Minibinder variants against a transposase

The binder covers a helical stretch of a transposase, a surface where leucines, isoleucines and a phenylalanine lie among glutamates and polar amides. It is a 91-residue minibinder that meets this surface with its second and third helices.

Target sequence, possibly a single domain of the protein: MSTFKRYDEEFKQSLVNLYQTGKTQSELCKDYGVSTSTLAKWIKQYSQFKLEDNSVLTAKQIQELQKHNAQLEEENLILKKASAIFMQNLK

Starting binder sequence: SKGEKEAIDVFERIEASDDAEEVEALSEEARRMFEERVKRFEEYSALASEGSEEGLIESGELLLQMIILAGALKIAHEKRIQKILEEYRNQ

In silico complex, binder last:
């Protein structure tokens, strides 16, 4: 039974960090034994999330913002309805 | 009124705070307060629709408190967004 080689997340992040500090993809592929297609995938995946401290945390932050935005929209609707009811009761 | 002072207090504390964890805790408190006022508004507005003067007065006070609390929740959301944007700029 063959065992597939796996890279841990810290290793992937380290290579992407080196790329972002100035190393070329060619240098990284040669120095660390990673295919160009594999490194390109990691650069795309981790560069999209590197602008933040943690890609998983960023996805959660976006989901939390969407959740809170939906809550604010619902509260706004409740206020509009309550205001209409109150105005009807004034007359 | 006591309820109006409570709503203003949480609004001012959210507005003054630069601590993301404190803003989140205050936001959750404000949301609970809002939901509680909505339930009471429904009760008093029903009484007001039947001609109750107390129902009209109480529902108006609750509506004001709901408006203040919704405003506080909007400010908390804006600070949430600003914190995320600050993280983008720093890294």

All structures and outcomes described here are predicted by a model, and none is measured in an experiment. Each step modifies the incumbent, the best design so far, and is compared with it. Residues belong to the binder unless marked as the target's.

Step 1, F41L+L63F, ranks far worse than the starting design. In the incumbent, F41 on helix 2 rests against target A82, and L63 on helix 3 covers target A82 and F86. The variant cannot be placed with confidence. Swapping the ring and the branched chain may spoil the fit around the small alanine, but neither replacement is tested alone.

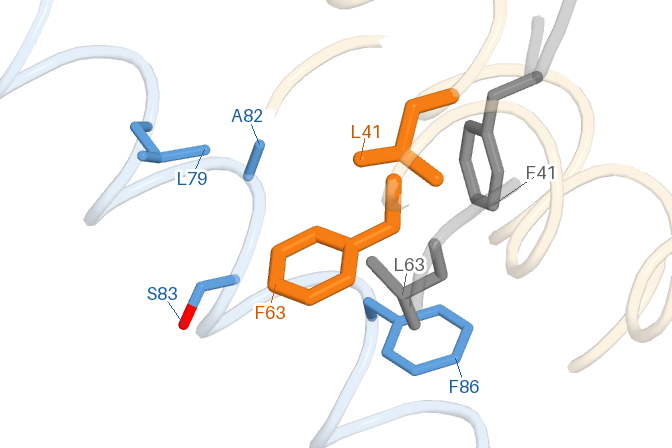
L63F and F41L beside target L79, A82, S83 and F86, with old side chains gray, new ones orange and target residues blue. These views use one predicted model apiece and draw its polar contacts as dashes; the discussion ignores those that don't recur across predictions.

Step 2, S59M+M66Y, is far inferior by the score. On helix 3, S59 only grazes target F86, while M66 lies against target L79. No reliable complex emerges for the variant, so crowding by either larger side chain is only a possible explanation.

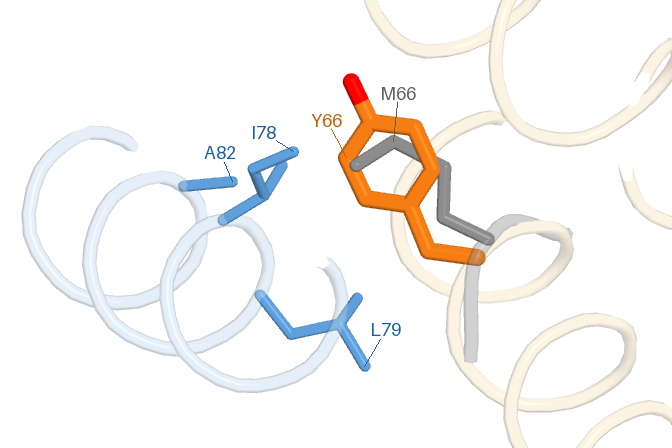
M66Y near target I78, L79 and A82, with the variant overlaid on the earlier design's pose.

Step 3, L63D, ranks far worse. The leucine's contact with target A82 and F86 gives way to an uncertain placement of the whole binder. Aspartate is shorter and charged, and burying it against these nonpolar residues would probably cost hydration with little in return.

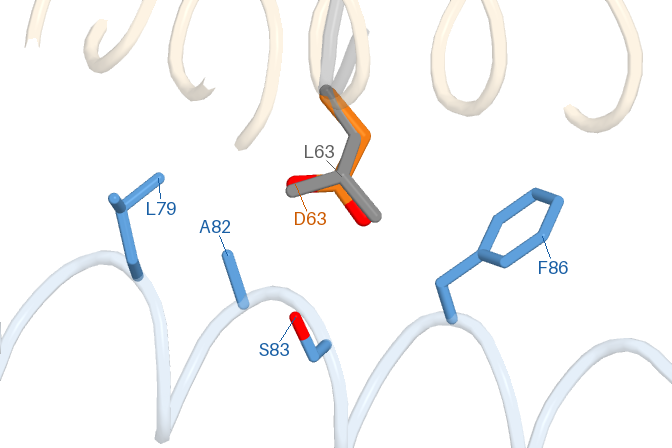
L63D near target L79, A82, S83 and F86, with the variant overlaid on the earlier design's pose.

Step 4, L73R, ranks better and becomes the incumbent. The leucine on helix 3 hardly reaches target L72 and E75. Arginine lies along target E75, forms a salt bridge with it and hydrogen-bonds to target Q71. R31 loses its own bonds to those partners, so the gain may mean that position 73 serves this polar patch better.

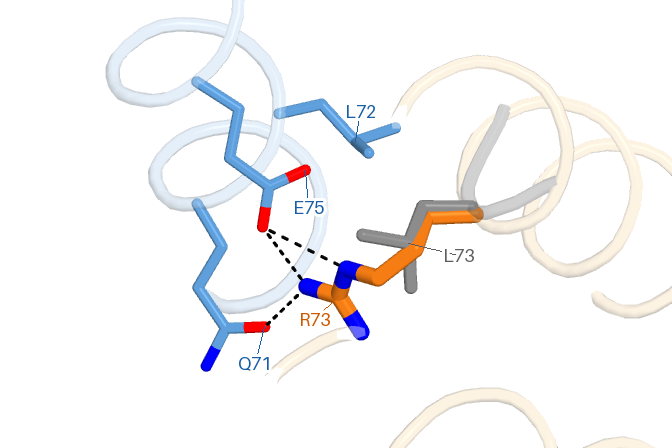
L73R with target Q71, L72 and E75, the old binder superposed on the new pose.

Step 5, F41V+G60Y, is far inferior by the score. The incumbent's F41 now spans target A82, I85 and F86, and G60 on helix 3 just brushes target F86. The variant has no dependable placement. Valine may leave a hollow, or tyrosine may not fit where glycine sits.

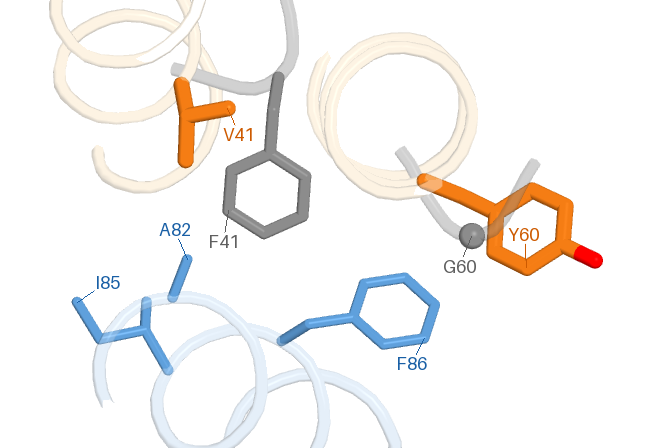
F41V and G60Y beside target A82, I85 and F86.

Step 6, Y88K, is superior by the score and is carried forward. Near the binder's C-terminus, tyrosine leans on target D53 and S55. Lysine instead contacts target S55 and V56 and hydrogen-bonds to that valine's backbone, while R89 gains a salt bridge with target D53. These polar links plausibly account for the improvement.

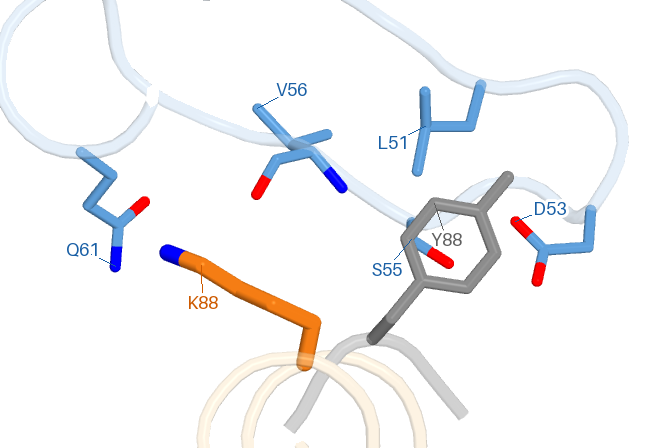
Y88K among target L51, D53, S55, V56 and Q61.

With F34R, step 7 ranks far worse. F34 on helix 2 covers target E75, I78 and L79, and with arginine there the model finds no convincing arrangement. Despite the nearby glutamate, the site appears to need a hydrophobic side chain against the isoleucine and leucine.

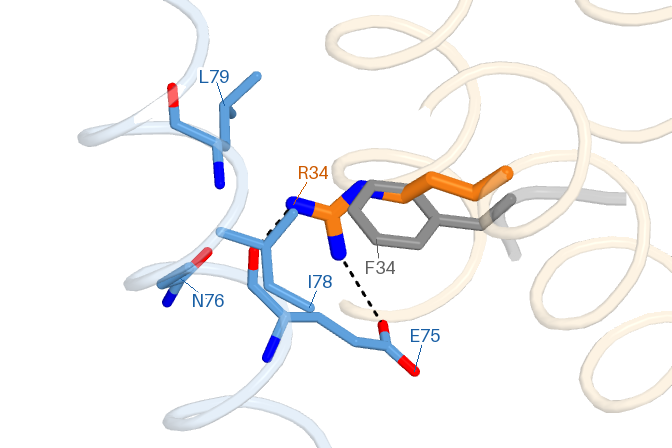
F34R beside target E75, N76, I78 and L79.

Step 8, F41I+G60Q, also ranks far worse. It alters the ring over target A82, I85 and F86 and the glycine at the edge of target F86, and the complex becomes uncertain. Every aliphatic replacement of F41 fares badly, but each comes with a second change, so a need for the ring remains an inference.

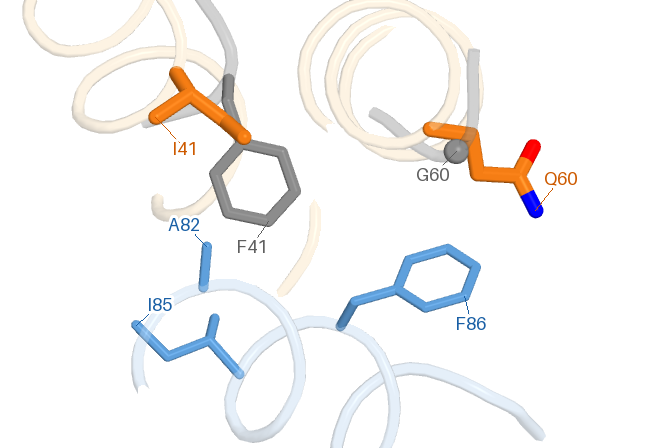
F41I and G60Q near target A82, I85 and F86.

Step 9, R80N, ranks about level, and the incumbent stays. Arginine on helix 3 stretches along target L65 and H68, which the shorter asparagine scarcely reaches. That contact seems to contribute little.

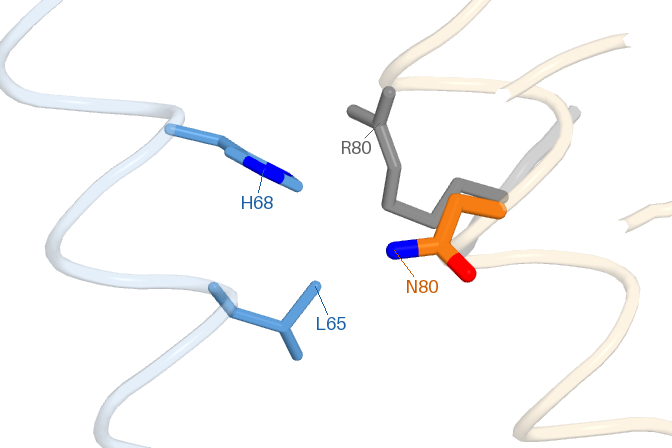
R80N opposite target L65 and H68.

Step 10, L56F+R89A, is inferior by the score. Phenylalanine on helix 3 keeps the leucine's partners, target F86, N89 and L90, whereas alanine gives up the salt bridge to target D53. The lost charge pair is the visible difference, although a poorer fit of the bulkier ring could also contribute.

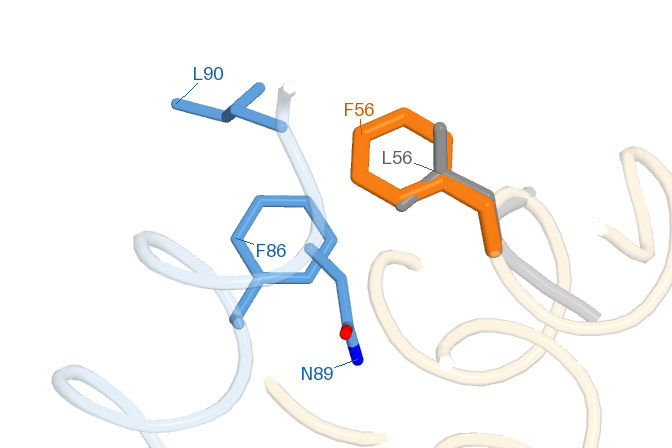
L56F against target F86, N89 and L90.

Step 11, E35F+I84Q, ranks better, and both replacements enter the incumbent. E35 on helix 2 has no stable partner, but phenylalanine reaches target I78. On helix 3, glutamine retains the isoleucine's contact with target L65 and adds target Q61. R31 also settles against target Q71 and forms salt bridges with target E74 and E75. Added hydrophobic cover and one less negative charge near these glutamates may both help, though the credit cannot be divided between the replacements.

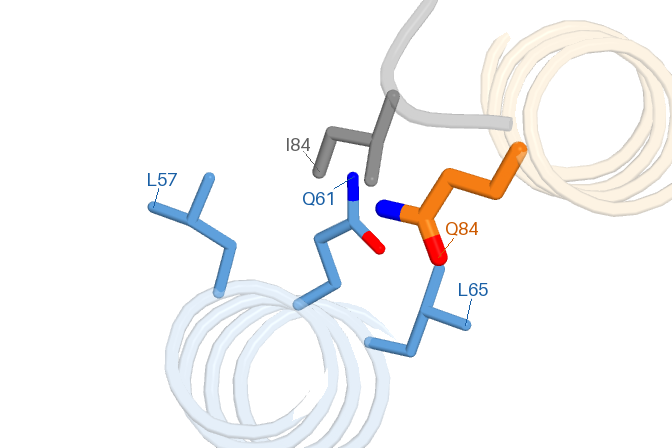
I84Q beside target L57, Q61 and L65.

Step 12, S45A+S49A, leaves the ranking about unchanged and is not kept. Position 45 on helix 2 hydrogen-bonds to target N89 through backbone, and the bond survives with alanine. Position 49 skims the same asparagine either way, and K88 gains contact with target L57. Neither hydroxyl appears necessary.

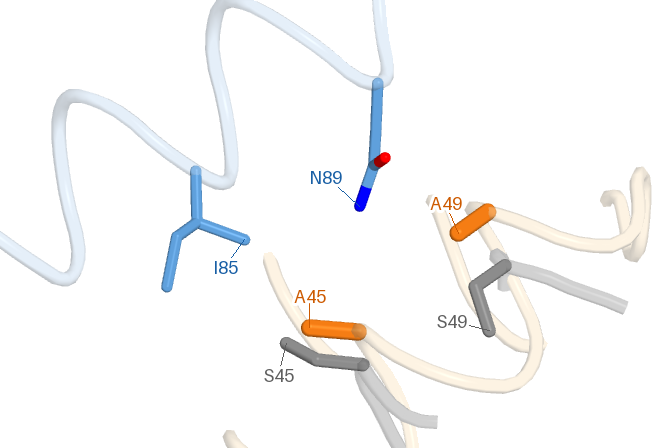
S45A and S49A near target I85 and N89.

Step 13, S59F, ranks worse. Where serine only grazes target F86, phenylalanine presses against target I85, F86 and N89. However, F41 loses its contact with target F86, and S45 its backbone hydrogen bond to target N89. The new ring seems to displace interactions worth more than its own.

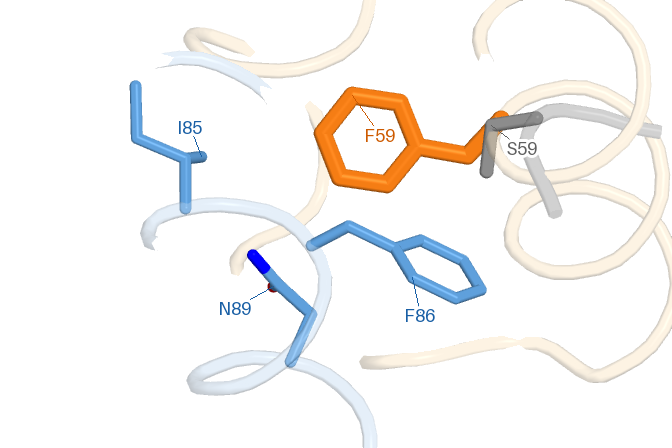
S59F against target I85, F86 and N89.

Step 14, V23I+S49A, roughly ties with the incumbent, which stands. Position 23 on helix 2 makes no lasting contact with the target as either residue, and position 49 stays at the fringe of target N89. The interface is essentially undisturbed.

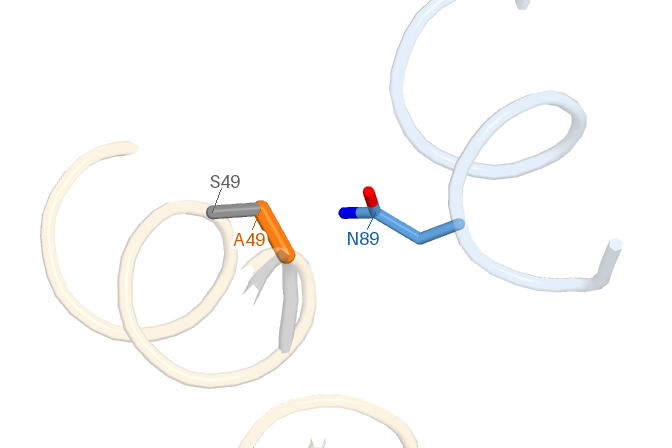
S49A near target N89, the old binder superposed on the new pose.

With I67F, step 15 ranks about the same and is not adopted. Isoleucine on helix 3 hardly meets target L79, while phenylalanine makes fuller contact. The contacts do not explain why this brings no gain.

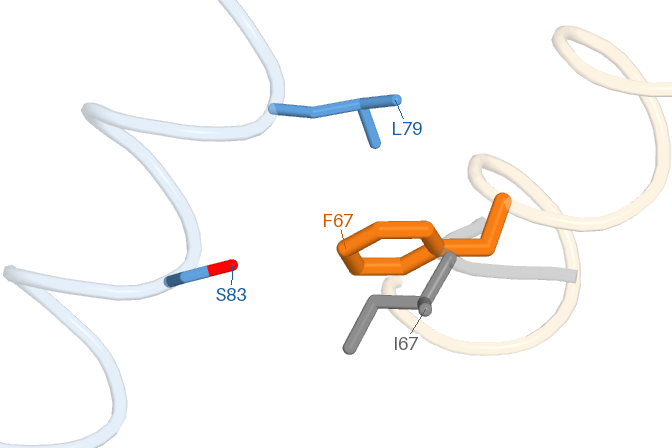
I67F beside target L79 and S83.

Step 16, F34L+R73F, is far inferior by the score. Leucine keeps contact with target E75 but loses target I78 and L79. Phenylalanine lies against target Q71, L72 and E75 without the arginine's hydrogen bond or salt bridge. V38 also parts from target I78, and I81 from target L65, although R31 gains a hydrogen bond to the backbone of target Q71. Both the hydrophobic and the polar losses could contribute.

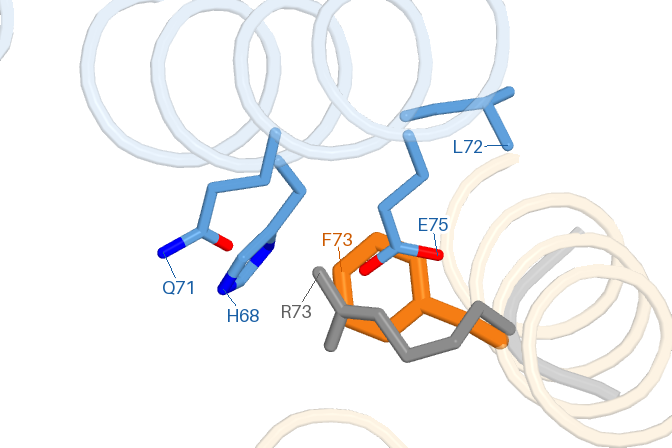
R73F with target H68, Q71, L72 and E75, the old binder superposed on the new pose.

Step 17, F35Y+E87R, is about equal by the score, so the incumbent remains. Tyrosine keeps the contact with target I78 and adds a hydrogen bond to target E74, while position 87 has no stable partner before or after. Q84 trades its contact with target L65 for a hydrogen bond to target Q61, and K88 reaches target L57. Either ring seems acceptable at position 35.

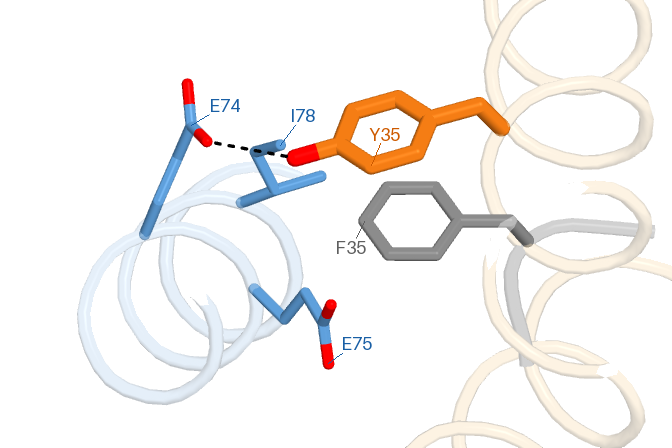
F35Y beside target E74, E75 and I78.

Step 18, Q84D, ranks about level and is not retained. Aspartate still meets target Q61 but no longer reaches target L65. Tolerance of a shorter, charged residue suggests that this position is undemanding.

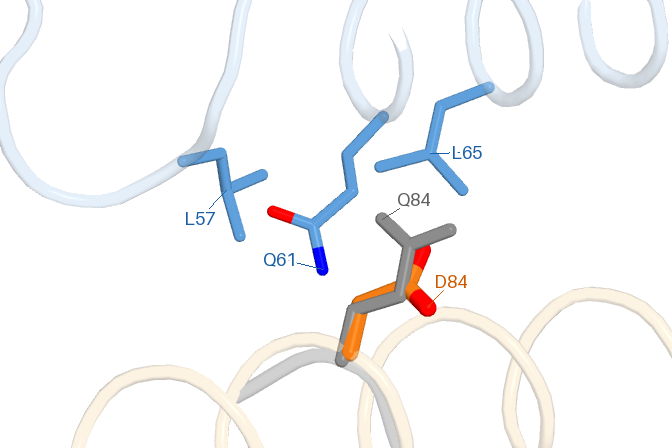
Q84D with target L57, Q61 and L65, the old binder superposed on the new pose.

The best design overall is the incumbent from step 11, which carries E35F+L73R+I84Q+Y88K. It ranks far better than the start, and its interface is predicted with confidence.

Final binder sequence: SKGEKEAIDVFERIEASDDAEEVEALSEEARRMFFERVKRFEEYSALASEGSEEGLIESGELLLQMIILAGARKIAHEKRIQKQLEEKRNQ

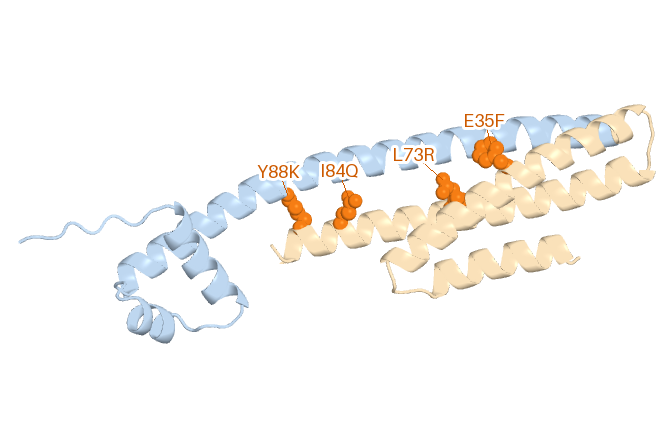
The whole final complex, with the target pale blue, the binder pale orange and side chains that differ from the start as orange spheres.

Against this target, the predictions favor a closely fitted hydrophobic core: phenylalanine at 34 over target I78 and L79, leucine at 63 over target A82 and F86, and probably phenylalanine at 41 beside it. L56, M66 and an aromatic ring at 35 extend that surface, though their support comes only from paired replacements. At the polar margins, the predictions favor long basic side chains, with arginine at 73 facing target Q71 and E75 and lysine at 88. Positions 45, 49, 67, 80 and 84 tolerate the alternatives tried.

The clearest things to avoid are arginine at 34 and aspartate at 63, both of which put charge into the core. The predictions also favor keeping position 59 small, and possibly 60, since added bulk near target F86 can displace contacts that are already there.